# Fitting an antibody Fv to a Paenibacillus LytTR domain

Let us begin with a proline. It sat in a loop of our target, an HTH LytTR-type domain-containing protein from Paenibacillus, flanked by a phenylalanine and a leucine, and both chains of the starting antibody Fv met over it.

Here is the target: MIPIVNSQGSIMVVNISDIISISLLKGEIEIRTRTRRGRPLRSLNEYEQYLFPLGFEKASKSEIVNTNQIWRFCEQNQTLYFDKNRKIKGIKVSRRNQRNFKAL

And here is the starting Fv: VH: QVQLQQWGAGLLKPSETLSLTCAVYGGSLGDDFWSWIRQPPGKGLEWIGEISRSGITLYNPSLKSRVTMSVDTSKNQFSLKVSSVTAADTAVYFCARFERTIGAMDVWGKGTTVTVSS VL: QSVLTQPPSASGTPGQRVSISCSGSSSNIGNSRVWWYQQLPGTAPKLLIFFNSKRPSGVPDRFSGSKSGTSASLAISGLRSEDEADYYCAAADLNLASKVFGTGTKVTVL

A model of the two together, with the target as the first chain:
Amino acid sequence: MIPIVNSQGSIMVVNISDIISISLLKGEIEIRTRTRRGRPLRSLNEYEQYLFPLGFEKASKSEIVNTNQIWRFCEQNQTLYFDKNRKIKGIKVSRRNQRNFKAL
Amino acid sequence: QVQLQQWGAGLLKPSETLSLTCAVYGGSLGDDFWSWIRQPPGKGLEWIGEISRSGITLYNPSLKSRVTMSVDTSKNQFSLKVSSVTAADTAVYFCARFERTIGAMDVWGKGTTVTVSS
Amino acid sequence: QSVLTQPPSASGTPGQRVSISCSGSSSNIGNSRVWWYQQLPGTAPKLLIFFNSKRPSGVPDRFSGSKSGTSASLAISGLRSEDEADYYCAAADLNLASKVFGTGTKVTVL
């Protein structure tokens, strides 16, 4: 369980398994699930080291993704997709991080 | 090719602290994670925890109150301590590399037998 | 309650196919990757399968893994005497923020 602060300033808790990604957006860190968004209490680097052993991986300098939430990695456009209907915005994988997704 | 060498005291009395060390050869600690796993005689494997080069840890919740891991980057080593041991801590203890790229424990030490006497 | 359940034993004759089941939950197998380890008598475990179905270099293709829902399976085709070992599944458990091993399966080659 990870506490997050939503846009209203309220604290809520999300399950690690529900997390799609942790992103750096305009200098602010955002945790995203399918239904919730919020700012975590720790830095992106701290979540990287805590979550990588649990199946999270770096997609870029600004993105950590839950590989267990990935529907597909498209090698043509280097993009991770999280649902078949593409309602969830895909995440681009930087060139140096593409090796992290070869096992998919 | 990375290889792991492990050592530590093999015979303990109840209430003592188990202390084991694992050295990494043929590579560095890097961005991988460094794990400890144990196996009681005739029983299955139990994950104890892991540590990163920067000292970030993840521990098995059932052992967390008694377990401490550390890393010494200058010696290319990582260590396990288990406090207040009992006979239930008798096991073979393995160190392993959790290799980040494949996301698995791919290199294992040979094991250290630890016996806690009565 | 996060222990992955395996049959305690499985057996076959040389050349046969043996399958080992691994039953978990939504907190582990259902939402994480599955590993398989082979442990020969008196030795450390060896990684056999990672990411549900991938083999490391040097692991023969007669070993195959699969995952469906909250369960996983290891299959050994073309069984050989050197396959006599203990086999463990493993996965991360995202509720515990931990890793869990299966109960282990002893494979005997008749």
């Amino acid at each position: 369980m990870i506490p997050i602060v939503n846009s209203q300033g309220s604290i809520m808790v999300v399950n690690i398994s529900d997390i799609i990604s942790i992103s750096l957006l305009k200098g602010e860190i955002e945790i995203r699930t399918r239904t919730r968004r919020g700012r975590p209490l720790r830095s992106l680097n701290e979540y990287e080291q805590y979550l990588f052993p649990l199946g999270f991986e770096k997609a870029s300098k600004s993105e950590i993704v839950n590989t267990n939430q990935i529907w597909r990695f498209c090698e043509q456009n280097q993009t991770l997709y999280f649902d078949k209907n593409r309602k969830i915005k895909g995440i681009k994988v930087s060139r140096r991080n593409q090796r992290n997704f070869k096992a998919l | 090719q990375v290889q792991l060498q492990q050592w530590g005291a093999g015979l303990l009395k109840p209430s003592e602290t188990l202390s084991l060390t694992c050295a990494v050869y043929g590579g560095s600690l890097g961005d991988d994670f460094w794990s400890w796993i144990r196996q009681p005689p005739g029983k299955g494997l139990e994950w104890i925890g892991e540590i990163s080069r920067s000292g970030i840890t993840l521990y098995n919740p059932s052992l967390k109150s008694r377990v401490t891991m550390s890393v010494d980057t200058s010696k290319n080593q990582f260590s396990l301590k288990v406090s207040s041991v009992t006979a239930a801590d008798t096991a073979v203890y393995f160190c392993a590399r959790f290799e980040r790229t494949i996301g698995a424990m791919d290199v294992w030490g040979k094991g250290t037998t630890v016996t806690v006497s009565s | 309650q996060s222990v992955l359940t395996q049959p305690p034993s499985a057996s076959g004759t040389p050349g046969q196919r043996v399958s080992i089941s691994c039953s978990g939950s939504s907190s582990n197998i259902g939402n994480s990757r599955v590993w398989w380890y082979q442990q020969l008598p008196g030795t450390a475990p060896k990684l056999l399968i990672f990411f549900n179905s991938k083999r490391p270099s040097g692991v023969p293709d007669r070993f195959s893994g699969s995952k469906s829902g909250t369960s996983a399976s290891l299959a050994i085709s073309g069984l050989r005497s050197e396959d006599e070992a203990d086999y463990y599944c493993a996965a991360a458990d995202l509720n515990l923020a931990s890793k869990v091993f299966g109960t282990g399966t002893k494979v005997t080659v008749l």

Every structure was computed, and each change in binding reflects how a structure prediction model rated the interface, with nothing measured. I will mark the binder's heavy and light chains as HC and LC, numbering each sequentially.

At the start, that proline, target P53, touched HC F33, HC E50, HC F98 and LC K99. Around it, the heavy chain reached target Q49, Y50, F52, L54 and E57, while the light chain covered target I16, S17, L54, T67, N68 and A103. Each variant was built on the running best and compared with it.

## LC F50V

The calculation was indifferent to LC F50V. This framework phenylalanine had only grazed target A103, and the valine made no lasting contact, while LC K54 picked up a hydrogen bond to the backbone of target A103. There was apparently little to lose by removing the ring, and the starting design remained the running best.

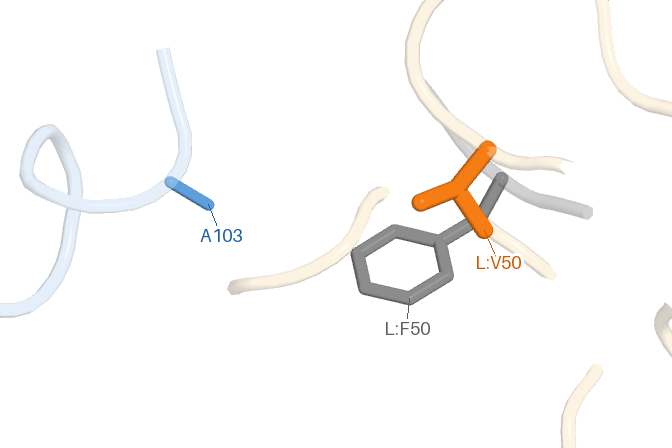
LC F50V is shown beside target A103, with the old side chain in gray, the new one in orange and the target in blue. The close-ups each come from a single predicted structure, whose polar contacts are dashed; the text follows the consensus of the predictions, so the two can differ.

## HC R100K

HC R100K, in CDR-H3, was strongly disfavored by the calculation. The arginine had rested against target F52 and formed a salt bridge with target E57. With lysine, the model could not place the binder reliably. Notice that the positive charge was still there. I would infer that arginine's reach mattered, or its flat guanidinium group, which can offer a carboxylate two hydrogen bonds at once.

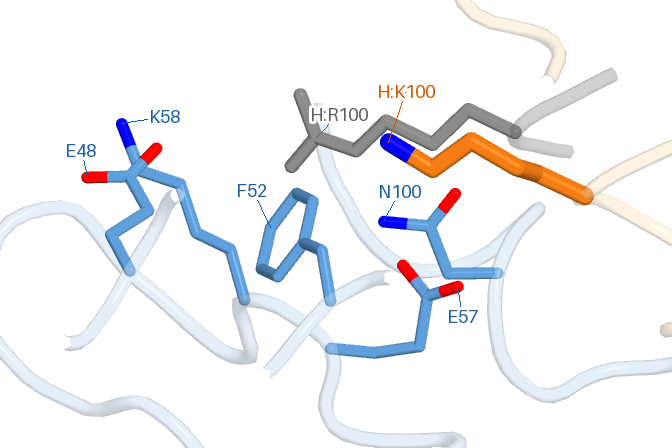
HC R100K is shown with target residues including F52 and E57.

## LC L94N

The calculation came down heavily against LC L94N. This CDR-L3 leucine had nestled against target I16, S17 and L54, and the asparagine variant gave no trustworthy complex. The two side chains are similar in size, so the likely trouble was a polar amide facing two aliphatic residues that could not satisfy its hydrogen bonds.

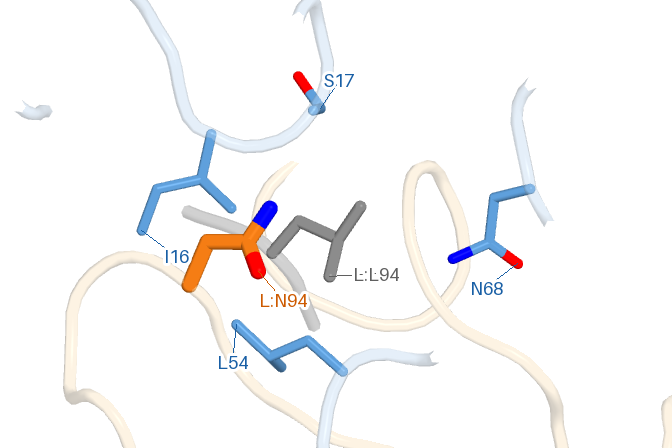
LC L94N appears among target I16, S17, L54 and N68.

## LC R33A

In CDR-L1, LC R33A was disfavored by a wide margin. The arginine had donated a hydrogen bond to target T67, and without it the binder's placement became uncertain. A methyl group cannot replace that bond, which suggested a need for a polar partner on this part of the target.

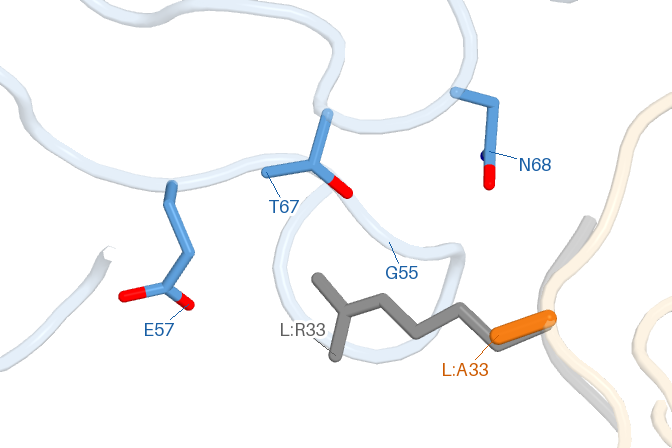
LC R33A, laid onto the earlier design's pose, is shown with target G55, E57, T67 and N68.

## LC L94F

LC L94F was favored by the calculation and became the running best. Phenylalanine touched the same target residues as leucine had, I16, S17 and L54, so the larger ring probably filled that hydrophobic patch more fully.

The heavy chain's contacts shifted as well. HC L58 gained target P53, HC E50 and HC F98 let go of it, and HC S52 lost its hydrogen bond to target Q49. Predicted binding improved despite those losses.

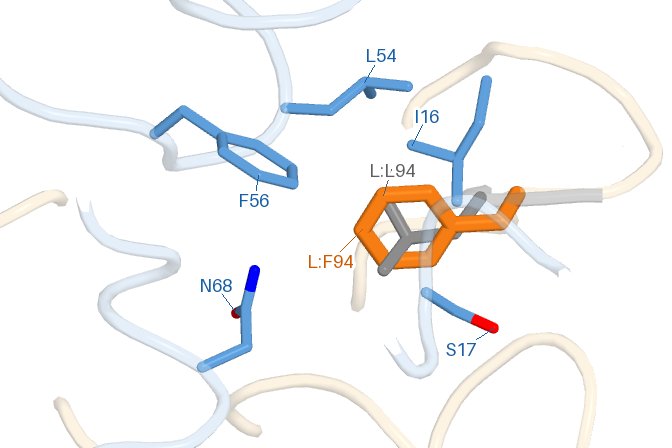
LC L94F is shown against target I16, S17, L54, F56 and N68.

## LC F51V/S98I

The pair LC F51V/S98I was disfavored and was not carried forward. In CDR-L2, valine kept the contact that LC F51 now made with target L104. In CDR-L3, isoleucine brushed target L54 as faintly as serine had. The contacts did not explain the decline, and we cannot assign it to either mutation alone.

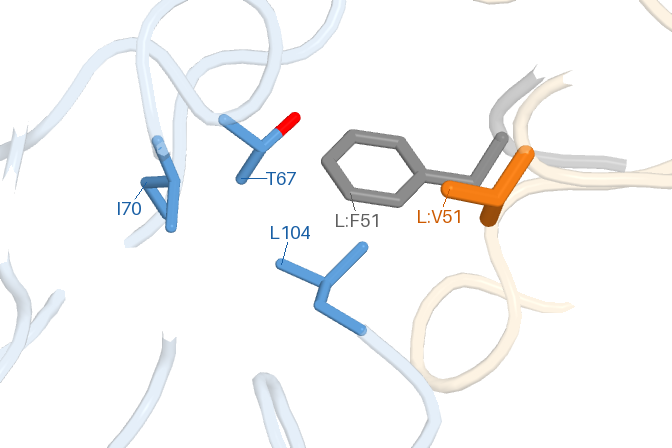
LC F51V is shown near target T67, I70 and L104.

## LC F94V

The calculation strongly disfavored LC F94V. Where the ring had spanned target I16, S17 and L54, valine left the model without a dependable arrangement of the complex. Hydrophobicity alone seemed insufficient: valine is short and branches close to the backbone, so it probably could not reach across the patch.

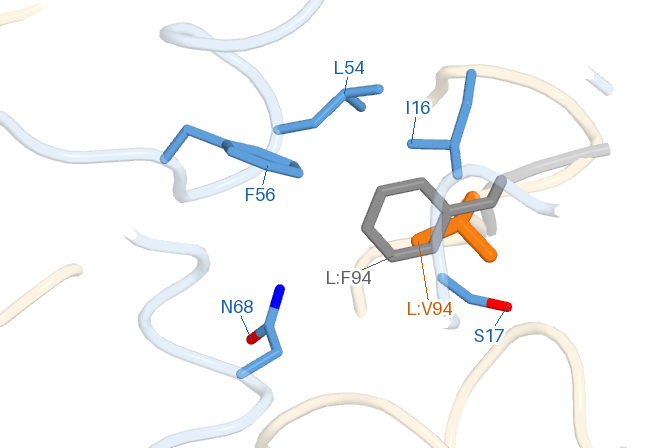
LC F94V appears with target I16, S17, L54, F56 and N68.

## HC R100D

Reversing a charge with HC R100D was sharply disfavored. The arginine had been paired with target E57, and the aspartate variant could not be positioned with confidence. In the old arrangement, a short acidic side chain would have faced another acid, plausibly turning attraction into repulsion.

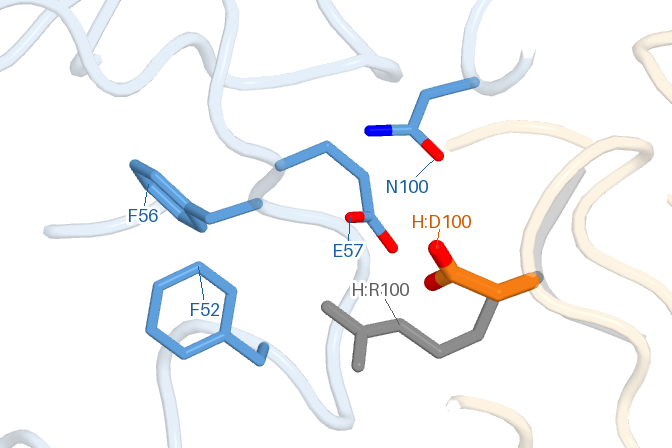
HC R100D, overlaid on the earlier design's pose, is shown with target F52, F56, E57 and N100.

## LC F94K

LC F94K was greatly disfavored by the calculation. Phenylalanine had covered target I16, S17 and L54, whereas lysine produced no convincing complex. Lysine has length to spare, but it ends in a charge, and drawing that charge out of water onto a largely nonpolar patch was probably too costly.

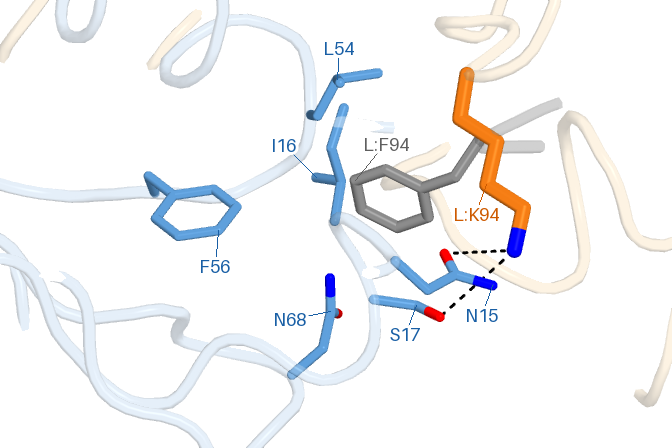
LC F94K is shown with target residues including I16, S17 and L54.

## HC F33I/R100K

Taken together, HC F33I/R100K were heavily disfavored by the calculation. HC F33, in CDR-H1, had lain against target F52 and P53, and HC R100 had held the salt bridge to target E57. No reliable complex emerged once both were replaced. Because the lysine had already been very costly alone, this variant told us little about the isoleucine.

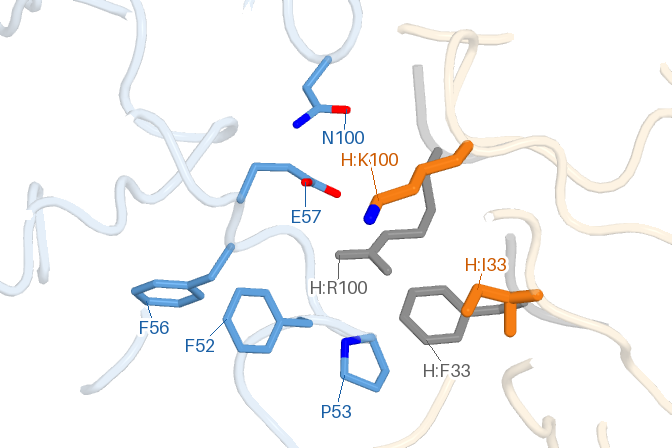
HC F33I/R100K is shown with target F52, P53, F56, E57 and N100.

## LC N31A

The calculation strongly favored LC N31A, which joined LC L94F in the running best. This CDR-L1 asparagine had leaned on target S17, while alanine only skimmed target S17 and N68. Nearby, LC F94 gained a contact with target N68.

So the mutated residue touched less, yet predicted binding improved greatly. Perhaps the smaller side chain let the neighboring ring settle, or spared an amide the cost of shedding water. The contacts alone could not decide.

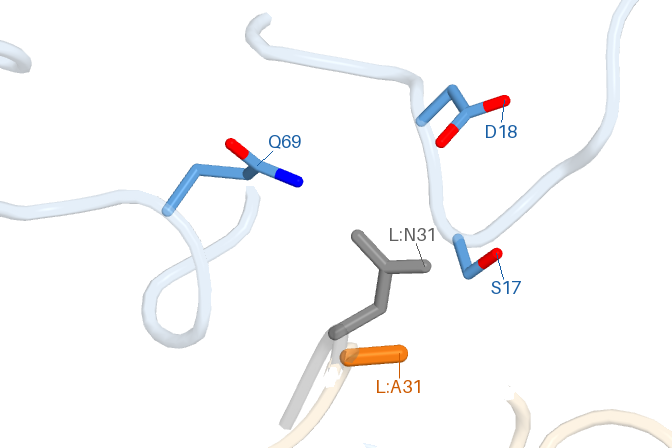
LC N31A appears beside target S17, D18 and Q69.

## LC F94V/A97Y

The CDR-L3 pair LC F94V/A97Y was disfavored by a large margin. Phenylalanine had reached target I16, S17, L54 and N68, and valine retained only I16. The tyrosine traded alanine's contact with target Y50 for target I16 and L54.

Elsewhere, HC L58 lost target L54, while HC R100 gained target F52, LC K54 gained target A103, and the backbone of LC A31 hydrogen-bonded to target N68. Given how valine had fared alone, my reading is that a ring supplied from another position could not stand in for LC F94.

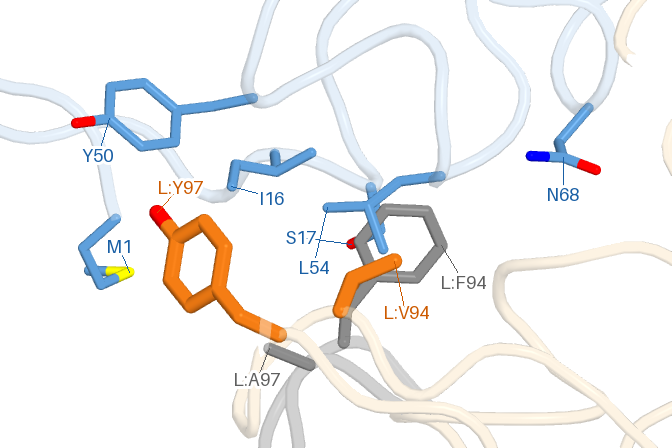
LC F94V/A97Y is shown with target residues including I16, S17, Y50, L54 and N68.

## HC E99R/LC R33N

HC E99R/LC R33N was favored by the calculation, and both mutations entered the running best. At HC position 99, in CDR-H3, neither glutamate nor arginine made a persistent contact with the target.

LC R33 had hydrogen-bonded to target T67 and, through its own backbone, to target N68. Asparagine kept that backbone bond, and its side chain bonded both to the backbone of target T67 and to target N68. Meanwhile, HC R100 gained target F52 and LC F51 gained target A103, while HC L58 lost target L54 and LC F94 lost target N68.

A compact amide that both donates and accepts hydrogen bonds plausibly suited this polar spot in a way alanine could not. Still, neither mutation was tried alone, and the heavy-chain charge reversal may have acted indirectly.

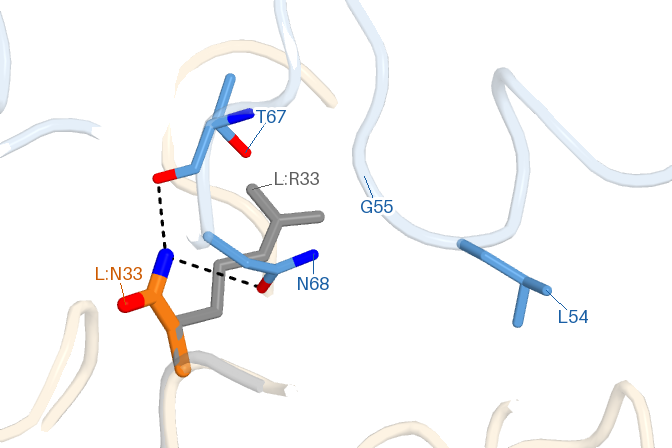
LC R33N is shown with target L54, G55, T67 and N68.

## HC R100L

The calculation sharply disfavored HC R100L. Arginine had pressed against target F52 and E57 and formed its salt bridge with the latter. Leucine hardly reached either residue, and LC F51 lost its contact with target A103. A shorter, purely nonpolar side chain apparently replaced neither the packing nor the charge pairing.

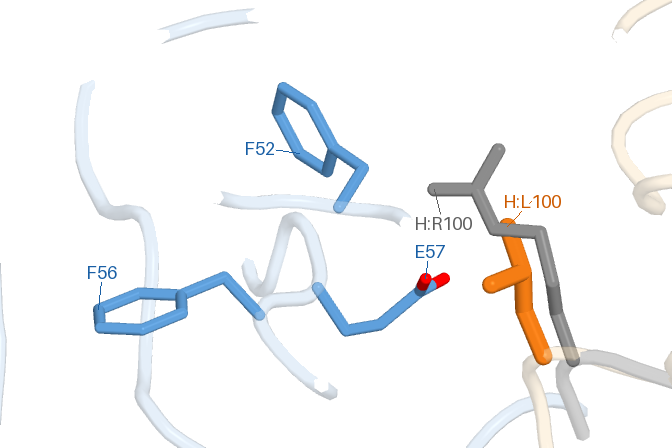
HC R100L appears with target F52, F56 and E57.

## HC T101R/LC F51I

HC T101R/LC F51I was neither favored nor disfavored, so the running best stood. The CDR-H3 threonine had lightly brushed target R99, N100 and A103. Arginine lay against target R99, adding contact but bringing two positive charges together.

Isoleucine preserved the contacts of LC F51 with target A103 and L104. LC K54 gained target A103 but lost its hydrogen bond to the backbone of target L104, and LC F50 lost target A103. These gains and losses may have offset one another.

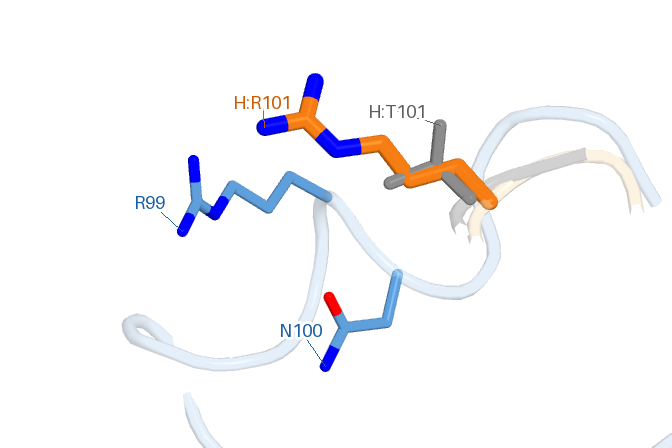
HC T101R is shown beside target R99 and N100.

## What this target wants from a binder

The overall best design carried LC N31A/R33N/L94F and HC E99R. The calculation strongly favored it over the start, and its interface was predicted with confidence.

Here is that Fv: VH: QVQLQQWGAGLLKPSETLSLTCAVYGGSLGDDFWSWIRQPPGKGLEWIGEISRSGITLYNPSLKSRVTMSVDTSKNQFSLKVSSVTAADTAVYFCARFRRTIGAMDVWGKGTTVTVSS VL: QSVLTQPPSASGTPGQRVSISCSGSSSNIGASNVWWYQQLPGTAPKLLIFFNSKRPSGVPDRFSGSKSGTSASLAISGLRSEDEADYYCAAADFNLASKVFGTGTKVTVL

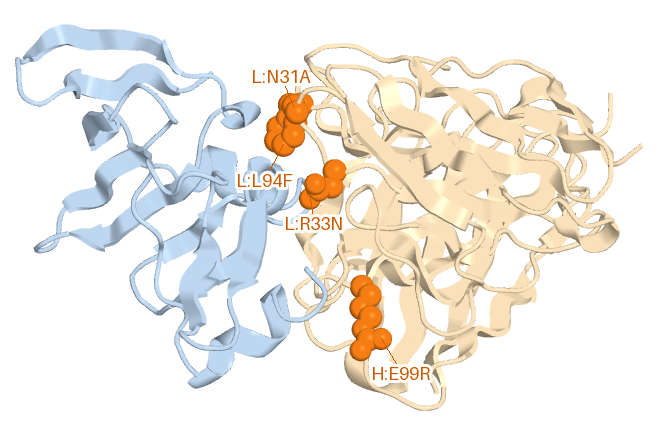
The whole final complex is shown with the target in pale blue, the binder in pale orange and the side chains that differ from the start as orange spheres.

What should we take away? The predictions favored arginine at HC 100, paired with target E57 and resting on target F52. At LC 94 they favored a large hydrophobic side chain across target I16, S17 and L54, with phenylalanine ahead of leucine. Nearby, they preferred a small alanine to asparagine at LC 31, and a hydrogen-bonding side chain at LC 33, facing target T67 and N68. Asparagine filled that role in the best design, though it was only tested alongside HC E99R.

Our proline, target P53, ended up against HC F33 and HC L58, with LC K99 hydrogen-bonded to its backbone. The edge at target A103 and L104 seemed more tolerant, although no variant mutated there came out ahead.

Finally, the predictions argued against lysine, aspartate or leucine at HC 100, against short, polar or charged side chains at LC 94, and against stripping LC 33 down to alanine. Matching the charge or the hydrophobicity was not enough at HC 100 and LC 94, where the calculation appeared to favor a particular reach and shape as well.